# Redesigning a minibinder against Methanolobus archease

The target is protein archease from Methanolobus.

Target sequence: MSSEMDIDYEYLEHTADVRFRAYGKSLEQAFENAALAMLNVMVETSSVNNSLSVNIELTSFDLDSLLFEWLSEILFVFEVDELVFGRIEVNKITVDEDNEQCSLEATLYGESIDLSVHVFDTEVKAATYNDMRIENSDAGWMIQATVDT

Starting minibinder: DKMEEEMEKLLAENKAYIAEQKDNPEIRAILRQLFEVKQRLAALEFKGPGASEAERKELEAEFKELKRLFNEMVEKVKAAQ

Predicted complex (target, then binder):
Amino acid sequence: MSSEMDIDYEYLEHTADVRFRAYGKSLEQAFENAALAMLNVMVETSSVNNSLSVNIELTSFDLDSLLFEWLSEILFVFEVDELVFGRIEVNKITVDEDNEQCSLEATLYGESIDLSVHVFDTEVKAATYNDMRIENSDAGWMIQATVDT
Amino acid sequence: DKMEEEMEKLLAENKAYIAEQKDNPEIRAILRQLFEVKQRLAALEFKGPGASEAERKELEAEFKELKRLFNEMVEKVKAAQ
């Protein structure tokens, strides 16, 4: 493996944000994996003991706003309740475009934050709408999101 | 951003009281509103310098009032102990 010291330049990730893409065979699975992508910015979710659970119910007026509120609610519970999650289940997403109503029902599995166990990396300060994309194709669903770090 | 720094400082300085009072519905409601201001501020920053001045002024007013309410609640909890 060659040394990276021999390159003329390199791109550095911007310190203010992180962008990710999450995929799923279903919309629910893509929302699950978007949550895991965001959580893994902060902590290795595989290190979390899933001994407790939190139920989440959200309603919003379109999918973009539902995704925003989904990620934001996870951050709120993380910051205020001091809980960290290792497993995410999105049980149901309902889309009613005619009435501008989307809903989400989910269960987050995890535990209380314990700094002797959990190794935290980068703080996620907020979810954003920047470069947000929710797309469906024959291959499944893709969610692209950017979070403020 | 100065408002974001002030919000983070407020929450950090009161971390122990937030942990004790996280299930207090009045404190939790204020925290949720502060979090909503944080979300809207992040959205404005991604729009860049052309972001609506009116929305920024609204966020500043909301944050100022929420900060006052939060500090008042913290003092009430301290006085009751």

All structures and outcomes here were computed, not measured, so every verdict on binding is a prediction.

## The binder's second helix and the surface around target Phe76

The first candidate, L31K, was predicted to be deleterious relative to the starting design. Binder Leu31, in the second helix, rested against target Val80. Lysine still reached that valine, but a hydrogen bond from binder Lys38 to the backbone of target Lys125 disappeared. A charged tip probably suited this nonpolar spot less well than leucine did. The starting design remained the baseline.

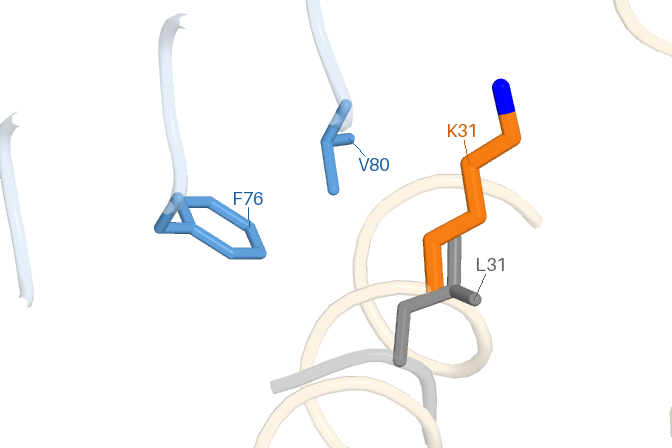
L31K near target Phe76 and Val80, with the old side chain in gray, the new one in orange and target residues in blue. In every panel, a dashed line is a polar contact in that particular model; the description keeps to bonds found in a majority of the models.

L31I+R32W also gave a deleterious prediction. Binder Arg32 had formed a salt bridge with target Glu73 while lying against target Phe76. Tryptophan cannot supply that charge, and isoleucine branches closer to the backbone than leucine. The complex could not be modeled reliably, and neither substitution could be singled out.

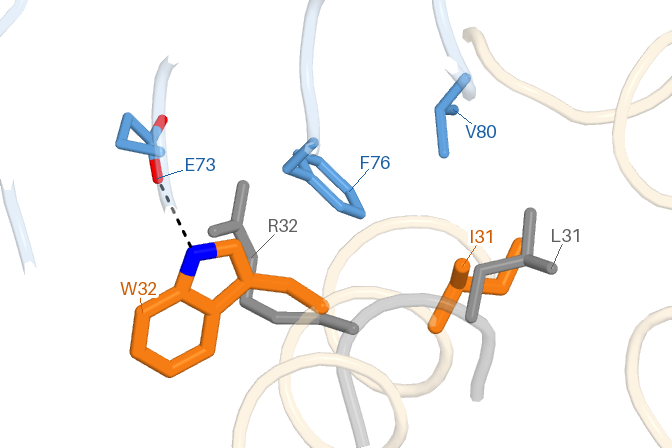
L31I+R32W beside target Glu73, Phe76 and Val80.

K38Y was predicted to be neutral. Farther along the second helix, binder Lys38 had paired with target Glu79, leaned on target Lys125 and hydrogen-bonded to its backbone. Tyrosine only grazed Lys125, while binder Glu4 settled against that residue. The lysine's interactions thus seemed dispensable, but with no gain the baseline stayed unchanged.

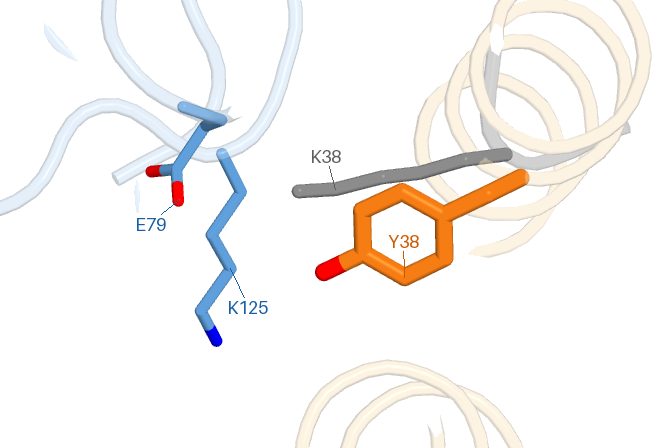
K38Y with target Glu79 and Lys125.

For K15L+R32W, the prediction was strongly deleterious. Binder Lys15, in the first helix, had only brushed target Glu82, whereas binder Arg32 had engaged target Glu73 and Phe76. No trustworthy binding mode emerged. Since both candidates containing Trp32 had fared poorly, losing the arginine was a plausible cause, although that substitution was never tested alone.

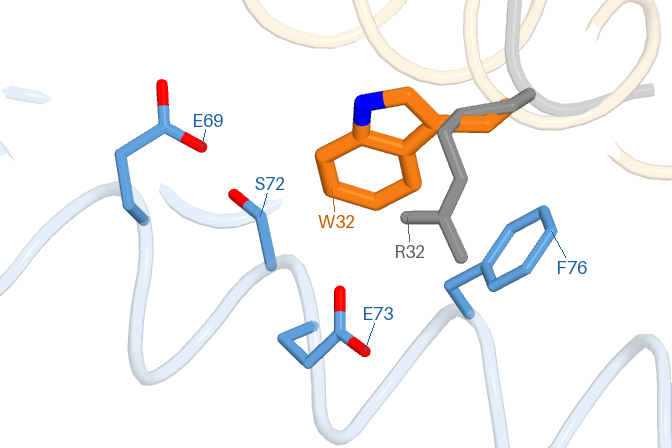
R32W among target Glu69, Ser72, Glu73 and Phe76.

## The middle of the second helix and its target partners

Q39E was predicted to be beneficial and became the new baseline. Binder Gln39 had lain against target Phe68 and Ser72, with hydrogen bonds to Ser72 and the backbone of target Ala127. Glutamate kept the Phe68 contact and the Ser72 hydrogen bond but gave up the rest, while binder Lys22 gained contact with target Asp81. A carboxylate can be a strong acceptor for a serine hydroxyl, which may have helped, but the contacts alone did not explain the gain.

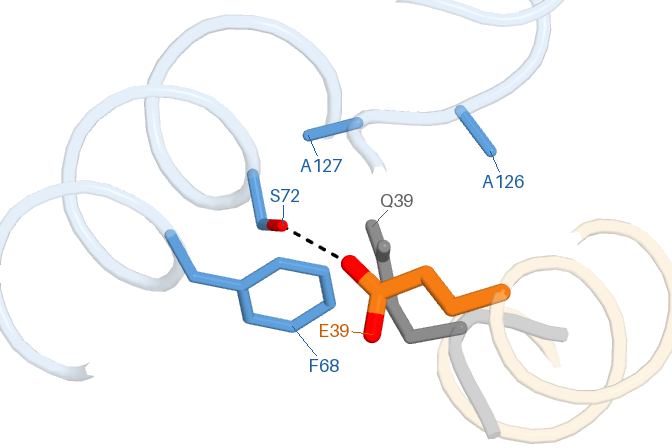
Q39E with target Phe68, Ser72, Ala126 and Ala127.

On this new background, L31A was predicted to be strongly deleterious. Binder Leu31 now touched both target Phe76 and Val80, and cutting it back to a methyl group left no dependable model of the complex. Alanine presumably could not cover this hydrophobic patch. The milder penalty for lysine fit that reading, since its long aliphatic stem could still reach the valine.

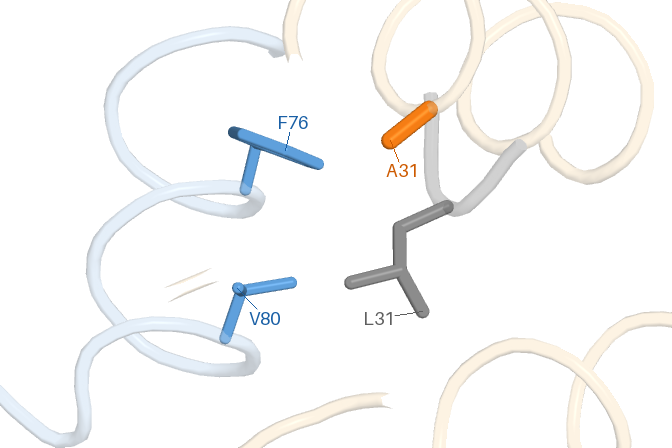
L31A opposite target Phe76 and Val80.

A strongly deleterious prediction followed for F35N. One helical turn beyond Leu31, binder Phe35 had nestled against target Leu75 and Phe76. Asparagine kept only Phe76, and the binder shifted, breaking the salt bridge between its Glu4 and target Lys125 and pulling its Arg28 off Phe76. A small polar amide was probably a poor replacement for a broad nonpolar ring.

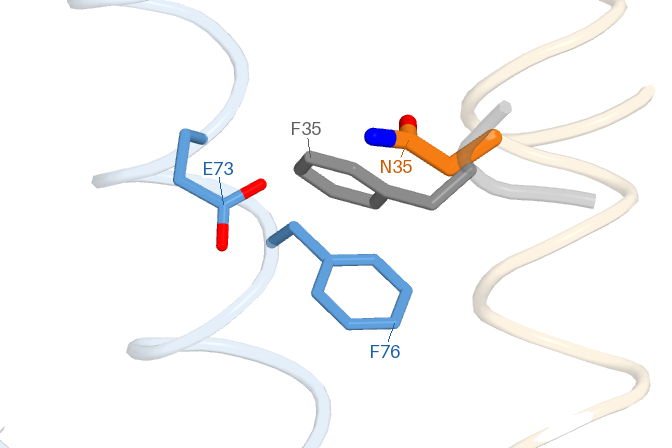
F35N near target Glu73 and Phe76, with the old binder laid onto the new pose.

K38D was predicted to be deleterious. Aspartate made no lasting contact with the target, abandoning the links of binder Lys38 to target Glu79 and Lys125. Binder Glu39 also moved from target Phe68 toward Ala126 and Ala127. Because tyrosine had been tolerated, the missing salt bridge seemed an insufficient explanation. More likely, a short acidic side chain was unwelcome near the negative charge of Glu79.

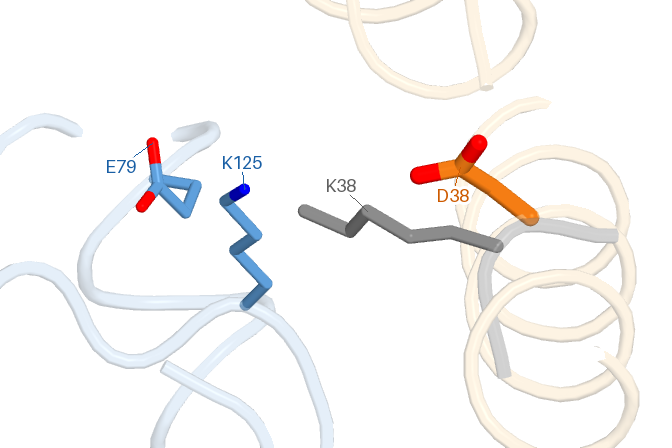
K38D with target Glu79 and Lys125.

A42K came out as strongly deleterious in the prediction. Binder Ala42 had sat against target Asp148, on a strand. Lysine might seem a natural partner for that acid, yet the candidate could not be placed on the target with confidence. A position where alanine already touched the target may have had too little room for such a long side chain, whatever its charge.

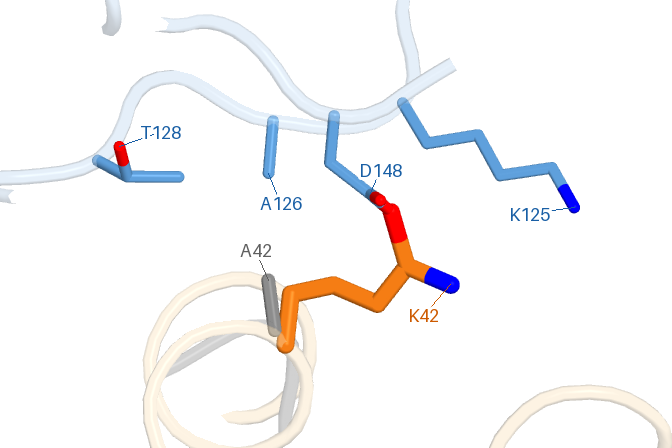
A42K facing target Lys125, Ala126, Thr128 and Asp148.

The candidate F35A was likewise predicted to be strongly deleterious. Like asparagine, alanine at binder position 35 retained target Phe76 but lost Leu75, and the binder changed position. New contacts, including a salt bridge from binder Lys22 to target Glu82, did not compensate. Since alanine is nonpolar, the two results together suggested that the size of the phenylalanine mattered as well as its hydrophobicity.

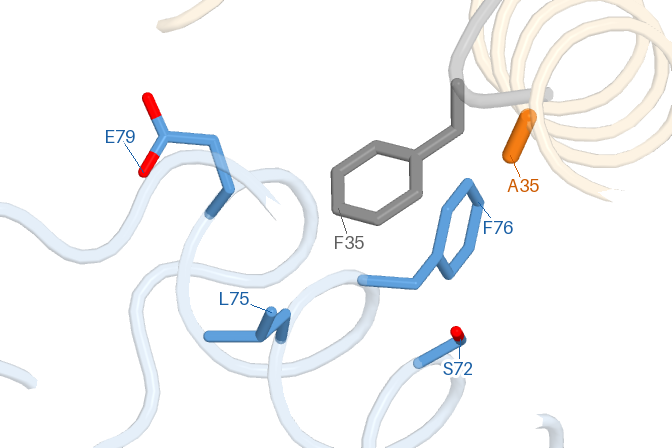
F35A with target Ser72, Leu75, Phe76 and Glu79.

## The target loop at Tyr129 and the surrounding interface

I27V+A43E was predicted to be beneficial, and both substitutions joined Q39E in the baseline. Binder position 27, early in the second helix, made no sustained target contact with either side chain. Ala43 had made none either, but glutamate there reached target Thr128 and Tyr129 and hydrogen-bonded to the Tyr129 backbone. Loops often leave backbone groups free for such partners. That made A43E the likelier contributor, though the pairing left the credit uncertain.

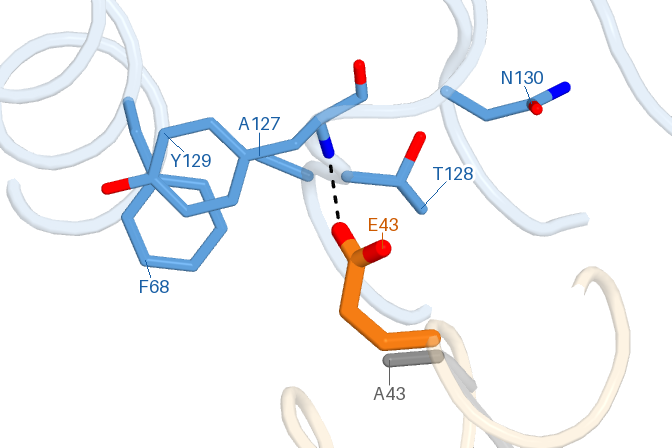
A43E beside target Phe68, Ala127, Thr128, Tyr129 and Asn130.

Combining F35L+E39R was predicted to be strongly deleterious. In the baseline, binder Phe35 touched target Leu75, Phe76 and Glu79, while binder Glu39 met target Phe68 and hydrogen-bonded to Ser72. The candidate shrank the first side chain and reversed the charge of the second, and no credible arrangement of the complex was found. Either change could have been responsible.

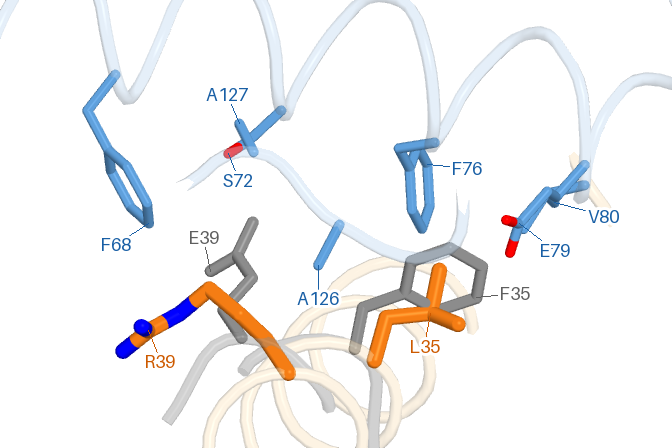
F35L+E39R with target Phe68, Ser72, Phe76, Glu79, Val80, Ala126 and Ala127.

With I18Y+F46Q, the predicted effect was deleterious. Binder Ile18, in the first helix, had scarcely reached target Val80, and tyrosine found no regular partner. Binder Phe46, near the end of the second helix, had spread across target Asp17, Thr128 and Asn130, whereas glutamine offered only a hydrogen bond to Asp17. A flat ring may have covered this polar surface better, although I18Y could have shared the blame.

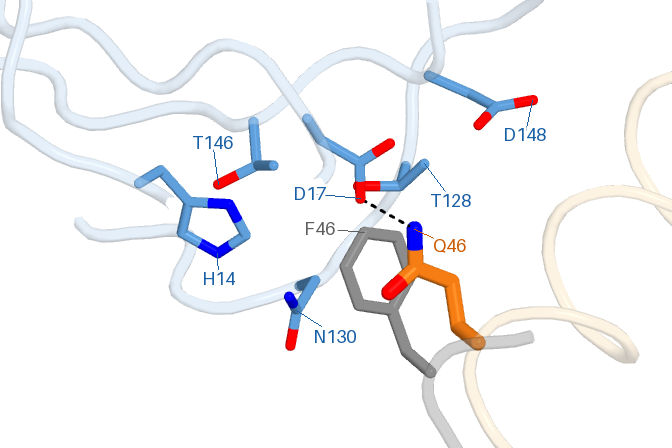
F46Q near target His14, Asp17, Thr128, Asn130, Thr146 and Asp148.

E39R alone was predicted to be strongly deleterious. Arginine kept the contact with target Phe68 and formed a salt bridge with target Glu69, but lost the Ser72 hydrogen bond. Elsewhere, binder Glu4 lost its salt bridge to target Lys125, Ala42 left target Asp148 and Phe46 left target Asp17. The longer side chain apparently gained its ion pair at the expense of the wider fit. This substitution could therefore have accounted for the F35L+E39R result by itself.

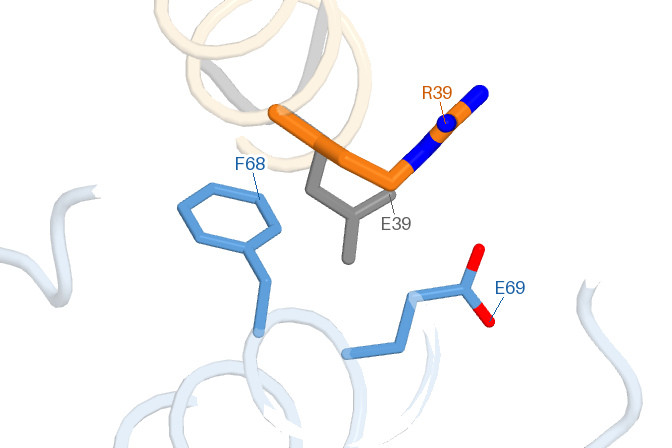
E39R with target Phe68 and Glu69, the old binder laid onto the new pose.

## The binder's first helix and neighboring positions

The prediction for I18E+L31Y was strongly deleterious. Glutamate at binder position 18 pressed against target Val80, which isoleucine had hardly touched. Tyrosine at binder position 31 kept target Phe76 but lost Val80. The valine thus traded a hydrophobic neighbor for a charged one, a plausible source of the penalty, though the two substitutions were not separated.

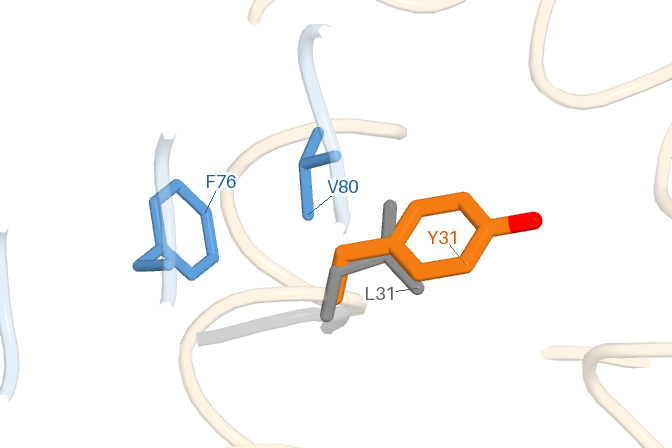
L31Y next to target Phe76 and Val80.

E4D was predicted to be neutral and was not carried forward. Near the start of the first helix, binder Glu4 had rested on target Lys125 and formed a salt bridge with it, while lying close to the similarly charged target Asp148. Aspartate kept the bridge but lost both the packing and the unfavorable proximity, and binder Glu8 lost its own bridge to Lys125. These effects may have been small or may have canceled.

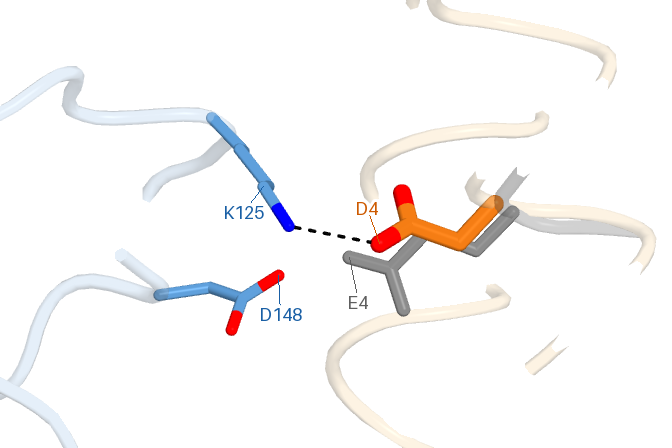
E4D with target Lys125 and Asp148.

## Binder positions facing the target's strands and loop

Next, E43I was predicted to be deleterious. Isoleucine at binder position 43 touched target Phe68, giving up the glutamate's contacts with target Thr128 and Tyr129, including the backbone hydrogen bond. A new hydrophobic contact apparently could not replace that attachment to the loop. The result also supported a role for A43E in the earlier gain.

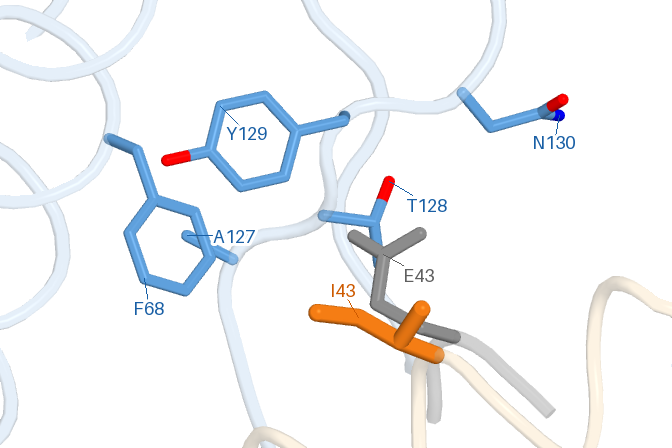
E43I among target Phe68, Ala127, Thr128, Tyr129 and Asn130.

A42V was predicted to be beneficial and was added to the baseline. Valine at binder position 42 preserved alanine's contact with target Asp148 and also reached target Ala126. Its extra methyl groups probably filled a small gap against the strands. Considered alongside A42K, this suggested room for modest nonpolar growth but not for a long, charged side chain.

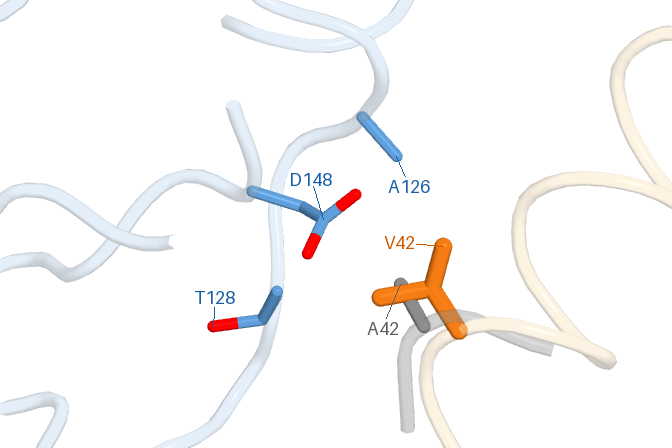
A42V against target Ala126, Thr128 and Asp148.

R28V+E43R drew a strongly deleterious prediction. Binder Arg28 had lain on target Phe76 and formed a salt bridge with target Asp81, while valine merely skimmed Phe76. Binder Glu43 only lightly touched target Tyr129 in this baseline, and arginine met target Phe61 instead. The binder shifted, losing salt bridges from its Glu4 to target Lys125 and its Lys15 to target Glu82. Either substitution, or both, could have displaced it.

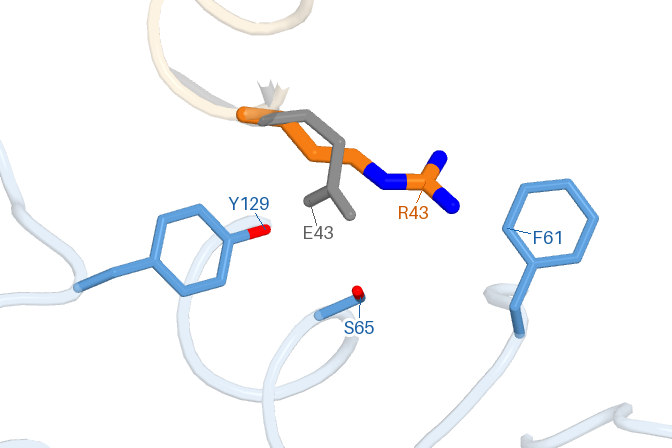
E43R near target Phe61, Ser65 and Tyr129, with the old binder laid onto the new pose.

## What the predictions favor at this interface

The best design carried I27V+Q39E+A42V+A43E. It was predicted to bind far better than the starting design, and its interface was modeled with confidence.

Final sequence: DKMEEEMEKLLAENKAYIAEQKDNPEVRAILRQLFEVKERLVELEFKGPGASEAERKELEAEFKELKRLFNEMVEKVKAAQ

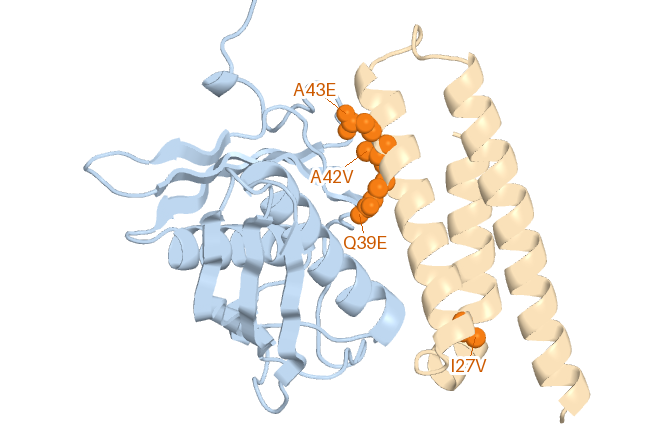
The whole final complex, with the target in pale blue, the binder in pale orange and side chains that differ from the start as orange spheres.

The predictions favored a hydrophobic center on the binder's second helix, with Leu31 covering target Phe76 and Val80, and Phe35 lying against target Leu75, Phe76 and Glu79. Smaller or polar replacements were disfavored at both positions. Binder Arg28 and Arg32 flanked this center, touching Phe76 and pairing with target Asp81 and Glu73, respectively. They and binder Phe46, which covered target Asp17, Thr128 and Asn130, appeared worth keeping, although all were changed only alongside other residues.

Farther along, the predictions preferred glutamate at binder position 39, next to target Phe68 and Ser72, and a compact valine at 42, against target Ala126 and Asp148. Glutamate was also favored at 43, though its hold on the target's Tyr129 loop was faint in the final model. Binder position 4 accepted either acid opposite target Lys125, and position 38 tolerated lysine or tyrosine but not aspartate. Despite the target's many acidic residues, long positive side chains at binder positions 39 and 42 were best avoided: there, the predictions favored a close fit over simply adding an opposite charge.